Interviewer: How does a helical minibinder grip a surface that mixes greasy aromatic rings with charged and hydrogen-bonding groups? It has to cover the former without leaving the latter short of partners. Our target is a (2Fe-2S) ferredoxin domain-containing protein from Proteocatella, possibly just one domain of it.

Target sequence: MVEVVICVGSSCHMKGSYRVVQTFKEMAQEHGVSDKINIKASFCMKNCVNGISTSVDGQLISGVNISNAPDRFLEFILPKAVSDNS

Starting binder: SNFSAFNEKAERFLGVAIAAVEENPVDEKLRELFLEAYLDLTKEAFKRFMDYAKENNPKIYEKLKDAYKELQ

Folding the sequences together gives this model.
């Protein structure tokens, strides 16, 4: 199970965290990995550096935004979801 | 399908609700119900959040009820 935590505090919401949540949910369905990914939301408990604060299995991912969310899913989330080794 | 229109209204509602939730940091249940609404994106989750606010934080409920009407 891949744990994805997305910041939804005021700053991150203004940057588009609602849209990022939707993108990750939609892409998990499109790739047939919805049952491998647990998406959680948190208020800013970690520093937001360049974009929306996001972690994958405890690893912070820098620079997440509405525009690059699909690429970030493909790069950091999908490989873990299909491997199911973590 | 109303996916685009509902999502725009939900996004606006959640934006207003964040301010109210941040003003009440000690109410952990308000925060939990907000996060559930953010993730679930369902009328049921929004209703649970608003029902809790109505009973436990009437001033927050009043701040949000107009935006909530637009979701219904």
């Amino acid at each position: 199970m891949v744990e994805v935590v997305i910041c939804v505090g005021s700053s991150c919401h203004m940057k588009g965290s609602y849209r990022v949540v939707q993108t990750f949910k939609e892409m998990a369905q499109e790739h047939g990995v919805s049952d491998k990914i647990n998406i959680k939301a948190s208020f800013c408990m970690k520093n937001c550096v360049n974009g929306i604060s996001t972690s994958v299995d405890g690893q912070l991912i820098s620079g997440v935004n509405i525009s690059n969310a699909p690429d970030r899913f493909l790069e950091f989330i999908l490989p873990k979801a299909v491997s199911d080794n973590s | 399908s109303n996916f685009s229109a509902f999502n725009e209204k939900a996004e606006r509602f959640l934006g207003v609700a964040i301010a109210a939730v941040e003003e009440n940091p000690v109410d952990e249940k308000l925060r939990e119900l907000f996060l559930e609404a953010y993730l679930d994106l369902t009328k049921e989750a929004f209703k649970r959040f608003m029902d809790y606010a109505k009973e436990n934080n009437p001033k927050i409920y009043e701040k949000l009820k107009d935006a909530y009407k637009e979701l219904q």

Designer: The structures and all effects on binding are computed by a predictive model, not measured. The binder starts with two helices against a site that includes the target's His13, Tyr18 and Phe43. Each variant is made from the running best and compared with it.

Interviewer: What happens with glutamine in place of Glu32, in the binder's second helix?

Designer: Predicted binding is essentially unchanged. Neither side chain has a steady contact with the target, which may be why the charge matters little. The starting design remains the running best.

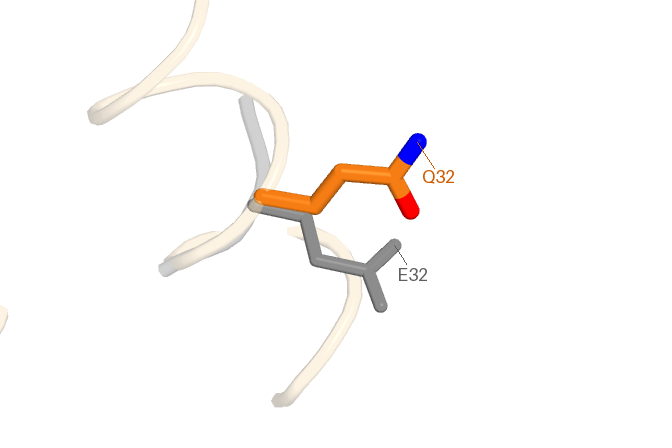
Glutamine in place of Glu32, with the old side chain gray and the new one orange; target residues, blue in close-ups, are too distant to appear here. The close-ups each come from a single predicted structure, whose polar contacts are dashed; a bond that most other predictions lack is treated as absent in the text.

Interviewer: And phenylalanine in place of Leu39, further along that helix?

Designer: It underperforms in silico, so leucine stays. The ring keeps leucine's contacts with target Lys25, Lys40 and Ala41 and adds target Val21 and Ile39, while binder Asn7 loses its hydrogen bond to target Gln22. Touching more residues is no guarantee of a better fit.

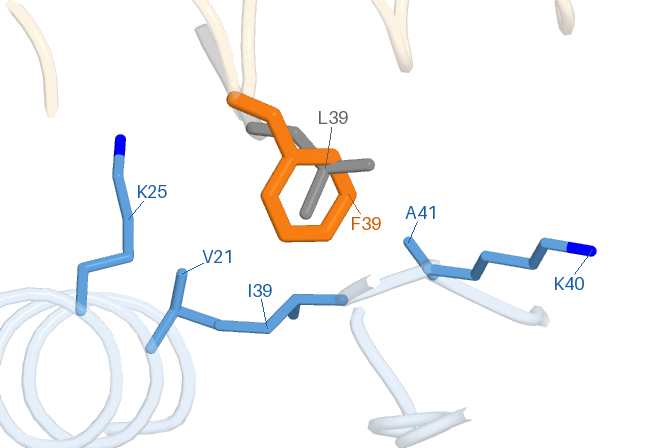
Phenylalanine in place of Leu39, beside target Val21, Lys25, Ile39, Lys40 and Ala41.

Interviewer: What about serine in place of neighboring Tyr38?

Designer: The predicted effect is negative. Tyrosine rests against target Val8, His13 and Tyr18, hydrogen bonding to His13 and the backbone of Tyr18. Serine loses both bonds and the His13 packing, probably because it is too short. Tyrosine is retained.

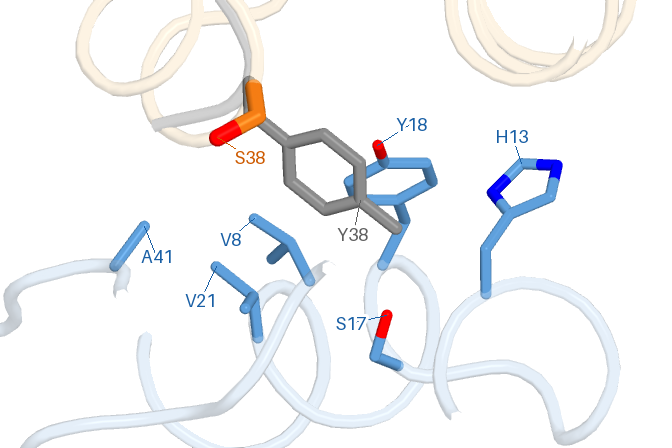
Serine in place of Tyr38, with target Val8, His13 and Tyr18.

Interviewer: In the first helix, how does tryptophan in place of Glu22 fare?

Designer: It is predicted to weaken binding and is dropped. Glutamate hydrogen bonds to both the side chain and backbone of target Ser10. Tryptophan lies against target Phe43 and Met45 but makes neither bond, suggesting that extra nonpolar surface cannot replace a well-placed acceptor.

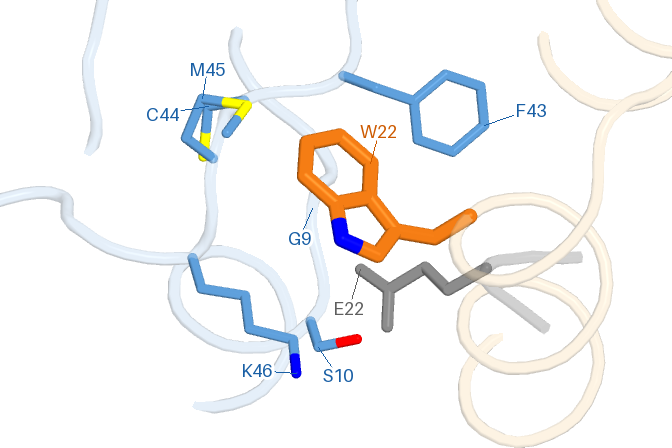
Tryptophan in place of Glu22, near target Ser10, Phe43 and Met45.

Interviewer: What comes of leucine in place of Phe34, in the second helix?

Designer: Predicted binding is improved, and this variant becomes the running best. Both side chains touch target Phe43, but now binder Ile18 reaches that ring too, and binder Glu22 settles against target Ser10. The smaller leucine may let its neighbors sit closer.

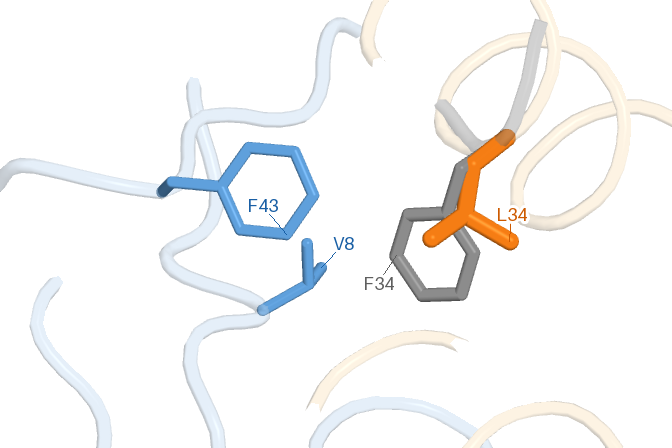
Leucine in place of Phe34, with target Val8 and Phe43.

Interviewer: Suppose we combine arginine in place of Asn7 and isoleucine in place of Val21, both in the binder's first helix, with valine in place of Leu41, in a loop.

Designer: Predicted binding stays about level, so none is kept. Arginine gives up asparagine's hydrogen bond to target Tyr18 and only grazes the surface. Isoleucine finds no steady partner, and valine still touches target Tyr18 but leaves Gln22. Opposing effects could be hidden in the combination.

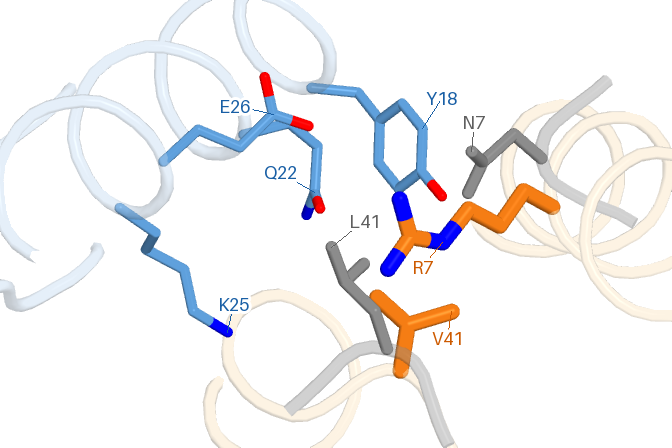
Arginine in place of Asn7 and valine in place of Leu41, near target Tyr18, Gln22 and Glu26.

Interviewer: How about lysine in place of Leu14 and methionine in place of Ala19, in the first helix, plus methionine in place of Tyr38?

Designer: This variant is expected to be a much weaker binder and is discarded. Position 14 trades target Tyr18 for His13, Met19 has no steady contact, and Met38 keeps only target Val8, losing tyrosine's hydrogen bonds. The salt bridge from binder Glu11 to target Arg19 also disappears. No single edit can be blamed.

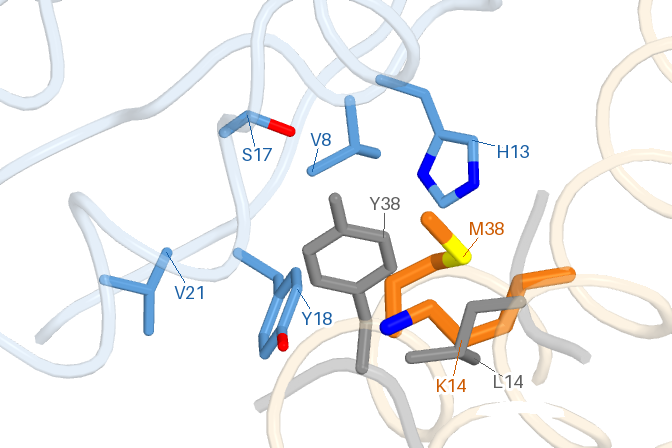
Methionine in place of Tyr38 and lysine in place of Leu14, with target Val8, His13 and Tyr18.

Interviewer: Within the first helix, what of glutamate in place of Ala5, arginine in place of Asn7 and lysine in place of Glu11?

Designer: Together they reduce predicted binding, so the running best stands. Glu5 has no steady partner. Arg7 leaves target Tyr18 for a salt bridge with target Glu26, while Lys11 loses the bridge to target Arg19. Putting a positive charge near that arginine plausibly hurts, though this variant doesn't isolate it.

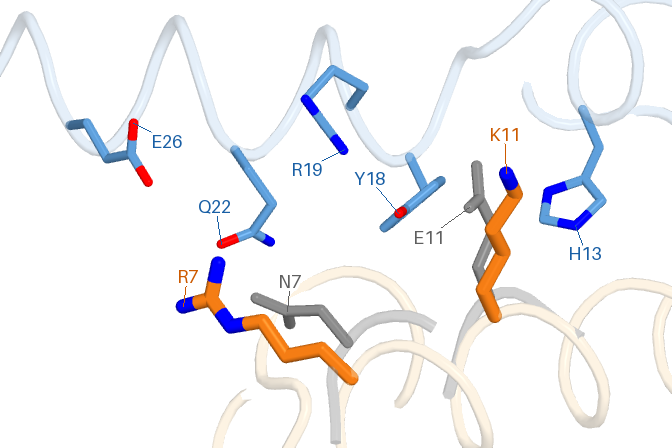
Lysine in place of Glu11 and arginine in place of Asn7, near target Tyr18, Arg19 and Glu26.

Interviewer: And phenylalanine in place of Glu11, alone?

Designer: That underperforms in silico as well, and glutamate stays. The ring lies against target His13 and Tyr18, and the backbone hydrogen bond to His13 survives, but the salt bridge is gone. Both replacements lose target Arg19, which suggests the negative charge is useful here.

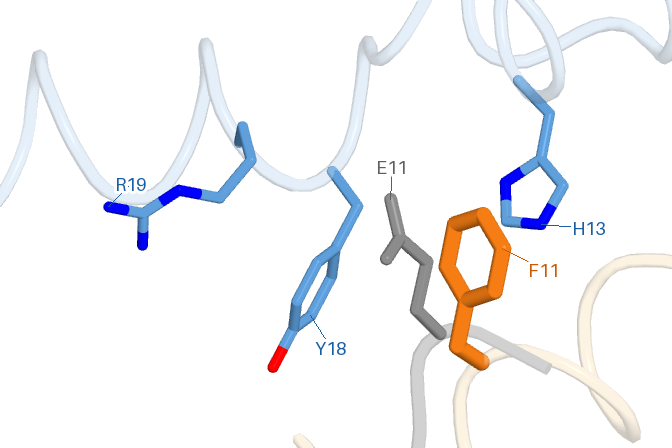
Phenylalanine in place of Glu11, beside target His13, Tyr18 and Arg19.

Interviewer: What does tyrosine in place of Ile18 do, in the same helix?

Designer: Predicted binding is sharply reduced, so isoleucine remains. It nestles among target Val8, Gly9, Ser10, His13 and Phe43, where a large ring may not fit. The model cannot place this variant reliably, however, so its contacts are unknown.

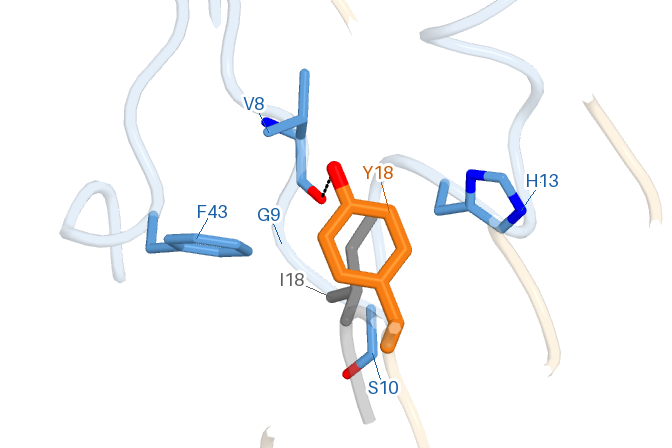
Tyrosine in place of Ile18, with target Val8, Gly9, Ser10, His13 and Phe43.

Interviewer: Back in the second helix, lysine in place of Arg31?

Designer: The predicted effect is about neutral, and arginine stays. Both lean on target Phe43, as long, positively charged side chains often do with aromatic rings. Binder Glu22 loses touch with that ring at no evident cost.

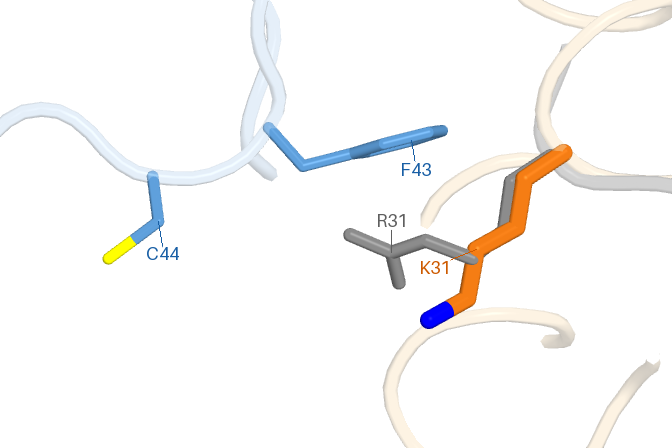
Lysine in place of Arg31, near target Phe43 and Cys44.

Interviewer: Consider aspartate in place of Glu22, phenylalanine in place of Tyr38 and tyrosine in place of Leu39.

Designer: The set is predicted to weaken binding greatly and is not adopted. The shorter Asp22 bonds to the side chain of target Ser10 but misses its backbone. Phe38 still makes nonpolar contacts but, lacking a hydroxyl, loses both hydrogen bonds. Tyr39 lets go of target Lys40 and Ala41. Any of these losses could contribute.

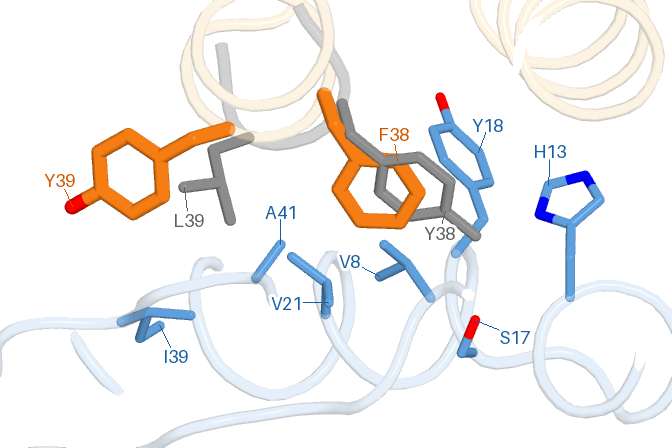
Phenylalanine in place of Tyr38 and tyrosine in place of Leu39, with target Val8, His13, Tyr18 and Ile39.

Interviewer: With Leu34 present, what does glutamine in place of Glu32 do?

Designer: Again it makes no appreciable difference in silico. Neither residue engages the target steadily, and glutamate is kept.

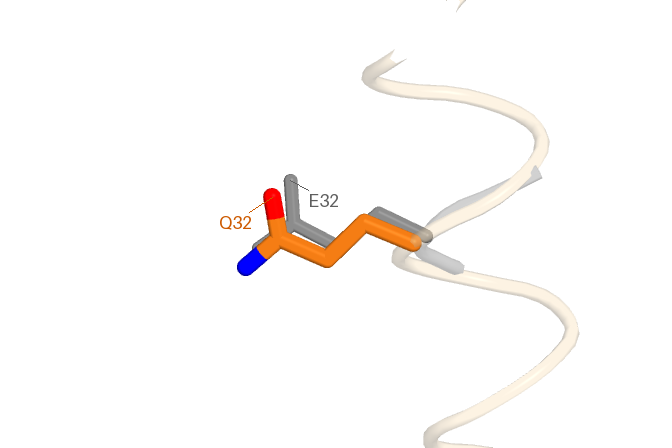
Glutamine in place of Glu32, with no target residue near enough to draw.

Interviewer: What about serine in place of Asn7, glutamate in place of Asp40 in the second helix, and valine in place of Leu41?

Designer: This variant is expected to be a much stronger binder, and all three edits enter the running best. Ser7 hydrogen bonds to target Tyr18, as asparagine does, and adds a bond through its own backbone. Glu40, like aspartate, only brushes target Lys25. Val41 keeps target Tyr18 and loses Gln22. Smaller residues may fit better around Tyr18, but these modest changes don't fully explain the gain, and no edit earns the credit alone.

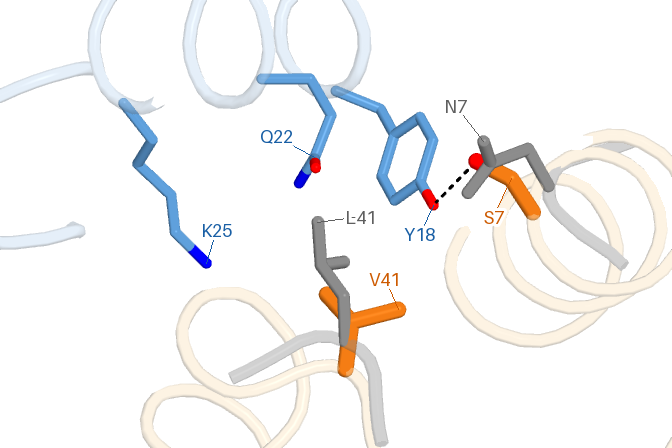
Valine in place of Leu41 and serine in place of Asn7, near target Tyr18, Gln22 and Lys25.

Interviewer: How does tyrosine in place of Arg31 compare?

Designer: Its predicted effect is negative, so arginine remains. Both touch target Phe43, and binder Ile18 even regains a contact with target His13. The contacts don't explain the decline.

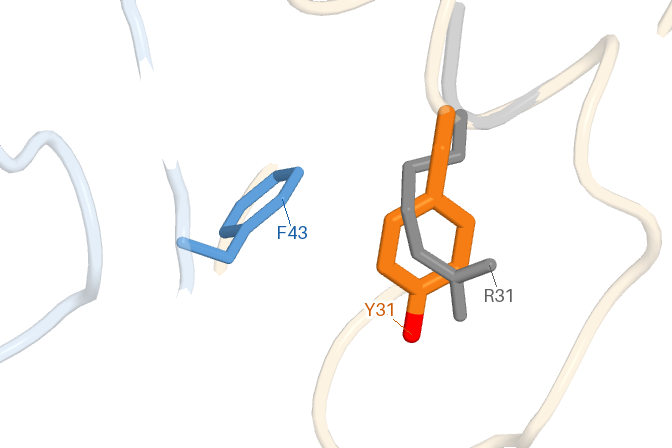
Tyrosine in place of Arg31, beside target Phe43.

Interviewer: And arginine in place of Tyr38?

Designer: It underperforms by a wide margin in silico and is rejected. Arginine still lies against target Val8 and Tyr18, but its hydrogen bonds go to target Ser17 instead of His13 and the Tyr18 backbone. Every replacement here loses those original bonds, so the particular partners seem to matter.

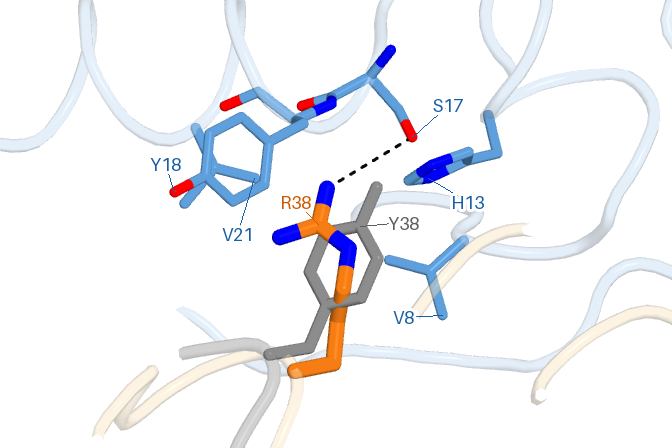
Arginine in place of Tyr38, with target Val8, His13, Ser17 and Tyr18.

Interviewer: What about lysine in place of Arg31 on this running best?

Designer: Predicted binding is once more about the same, and the edit is not carried forward. The contact with target Phe43 persists, and binder Tyr38 also touches target Ser17. Since lysine is tolerated and tyrosine less so, flexibility or positive charge may suit position 31.

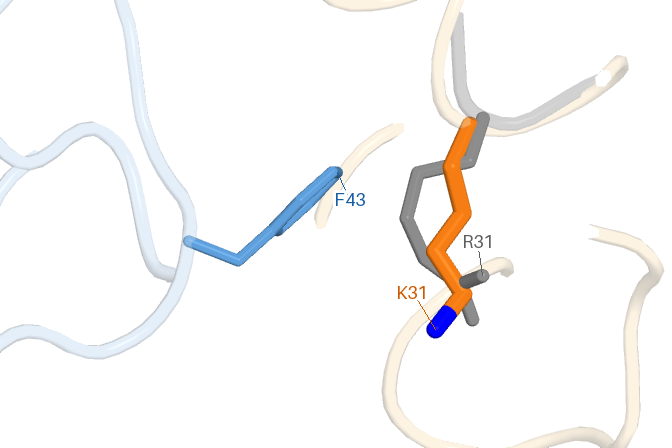
Lysine in place of Arg31, next to target Phe43.

Interviewer: In the first helix, what happens with glycine in place of Ala10?

Designer: The predicted effect is strongly negative, so alanine stays. It only skims target Tyr18, and glycine has no steady contact, a small difference for so large a drop. Glycine's flexibility may unsettle the helix that carries binder Glu11, Leu14 and Ile18.

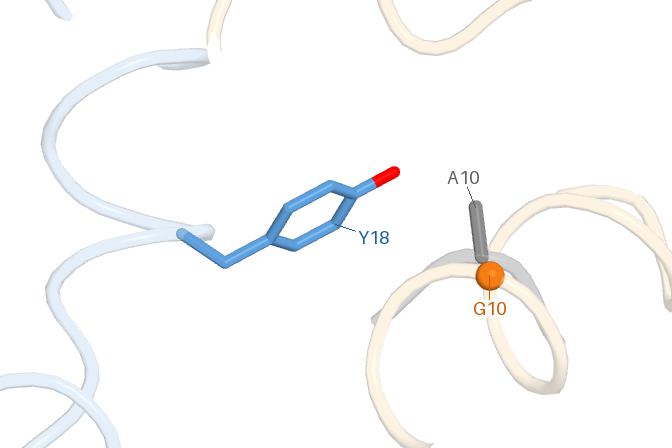
Glycine in place of Ala10, near target Tyr18.

Interviewer: And serine in place of Val41, in the loop?

Designer: It is predicted to strengthen binding and joins the running best. Serine keeps valine's contact with target Tyr18 and adds a hydrogen bond to it, while binder Ser7 loses its bonds to that residue. Binder Phe3 now reaches the same ring, and binder Tyr38 touches target Ser17. Position 41 may be the better place from which to offer Tyr18 a hydroxyl.

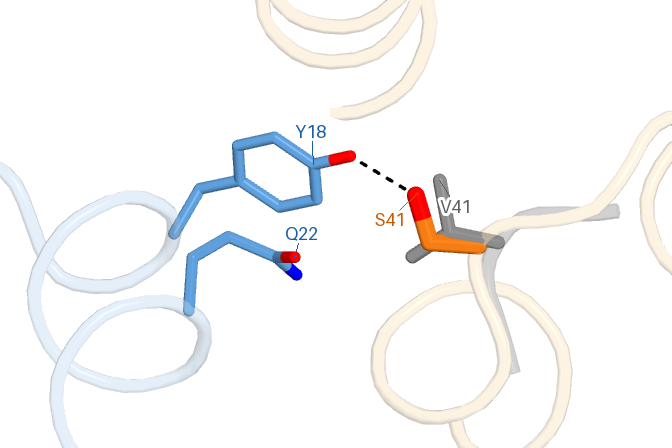
Serine in place of Val41, with target Tyr18 and Gln22.

Interviewer: Which design is best overall?

Designer: That last variant, which carries Ser7, Leu34, Glu40 and Ser41. It far outperforms the start in silico, and its interface is predicted with confidence.

Final binder: SNFSAFSEKAERFLGVAIAAVEENPVDEKLRELLLEAYLESTKEAFKRFMDYAKENNPKIYEKLKDAYKELQ

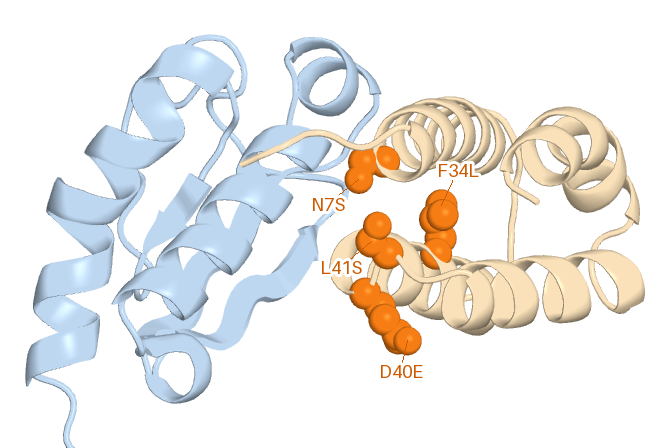
The whole final complex, with the target pale blue, the binder pale orange and the side chains that differ from the start as orange spheres.

Interviewer: So what does this target want from a binder?

Designer: The predictions favor nonpolar packing secured by specific polar contacts. On the binder, that means tyrosine at 38 to bond with target His13 and the Tyr18 backbone, glutamate at 22 for target Ser10, and glutamate at 11 for target Arg19. Aliphatic side chains do better than the aromatic alternatives at binder positions 18, 34 and 39: isoleucine at the first and leucine at the others. Position 31 takes arginine or lysine against target Phe43.

Around target Tyr18, the favored design keeps binder Phe3 and Leu14 for packing and a small hydrogen-bonding serine at 41. Binder Ser7 and Glu40 are supported only as part of a combination. The predictions argue against glycine at position 10, against adding bulky rings at the interface positions tried, and against trading the bonds of binder Glu11, Glu22 or Tyr38 for other contacts.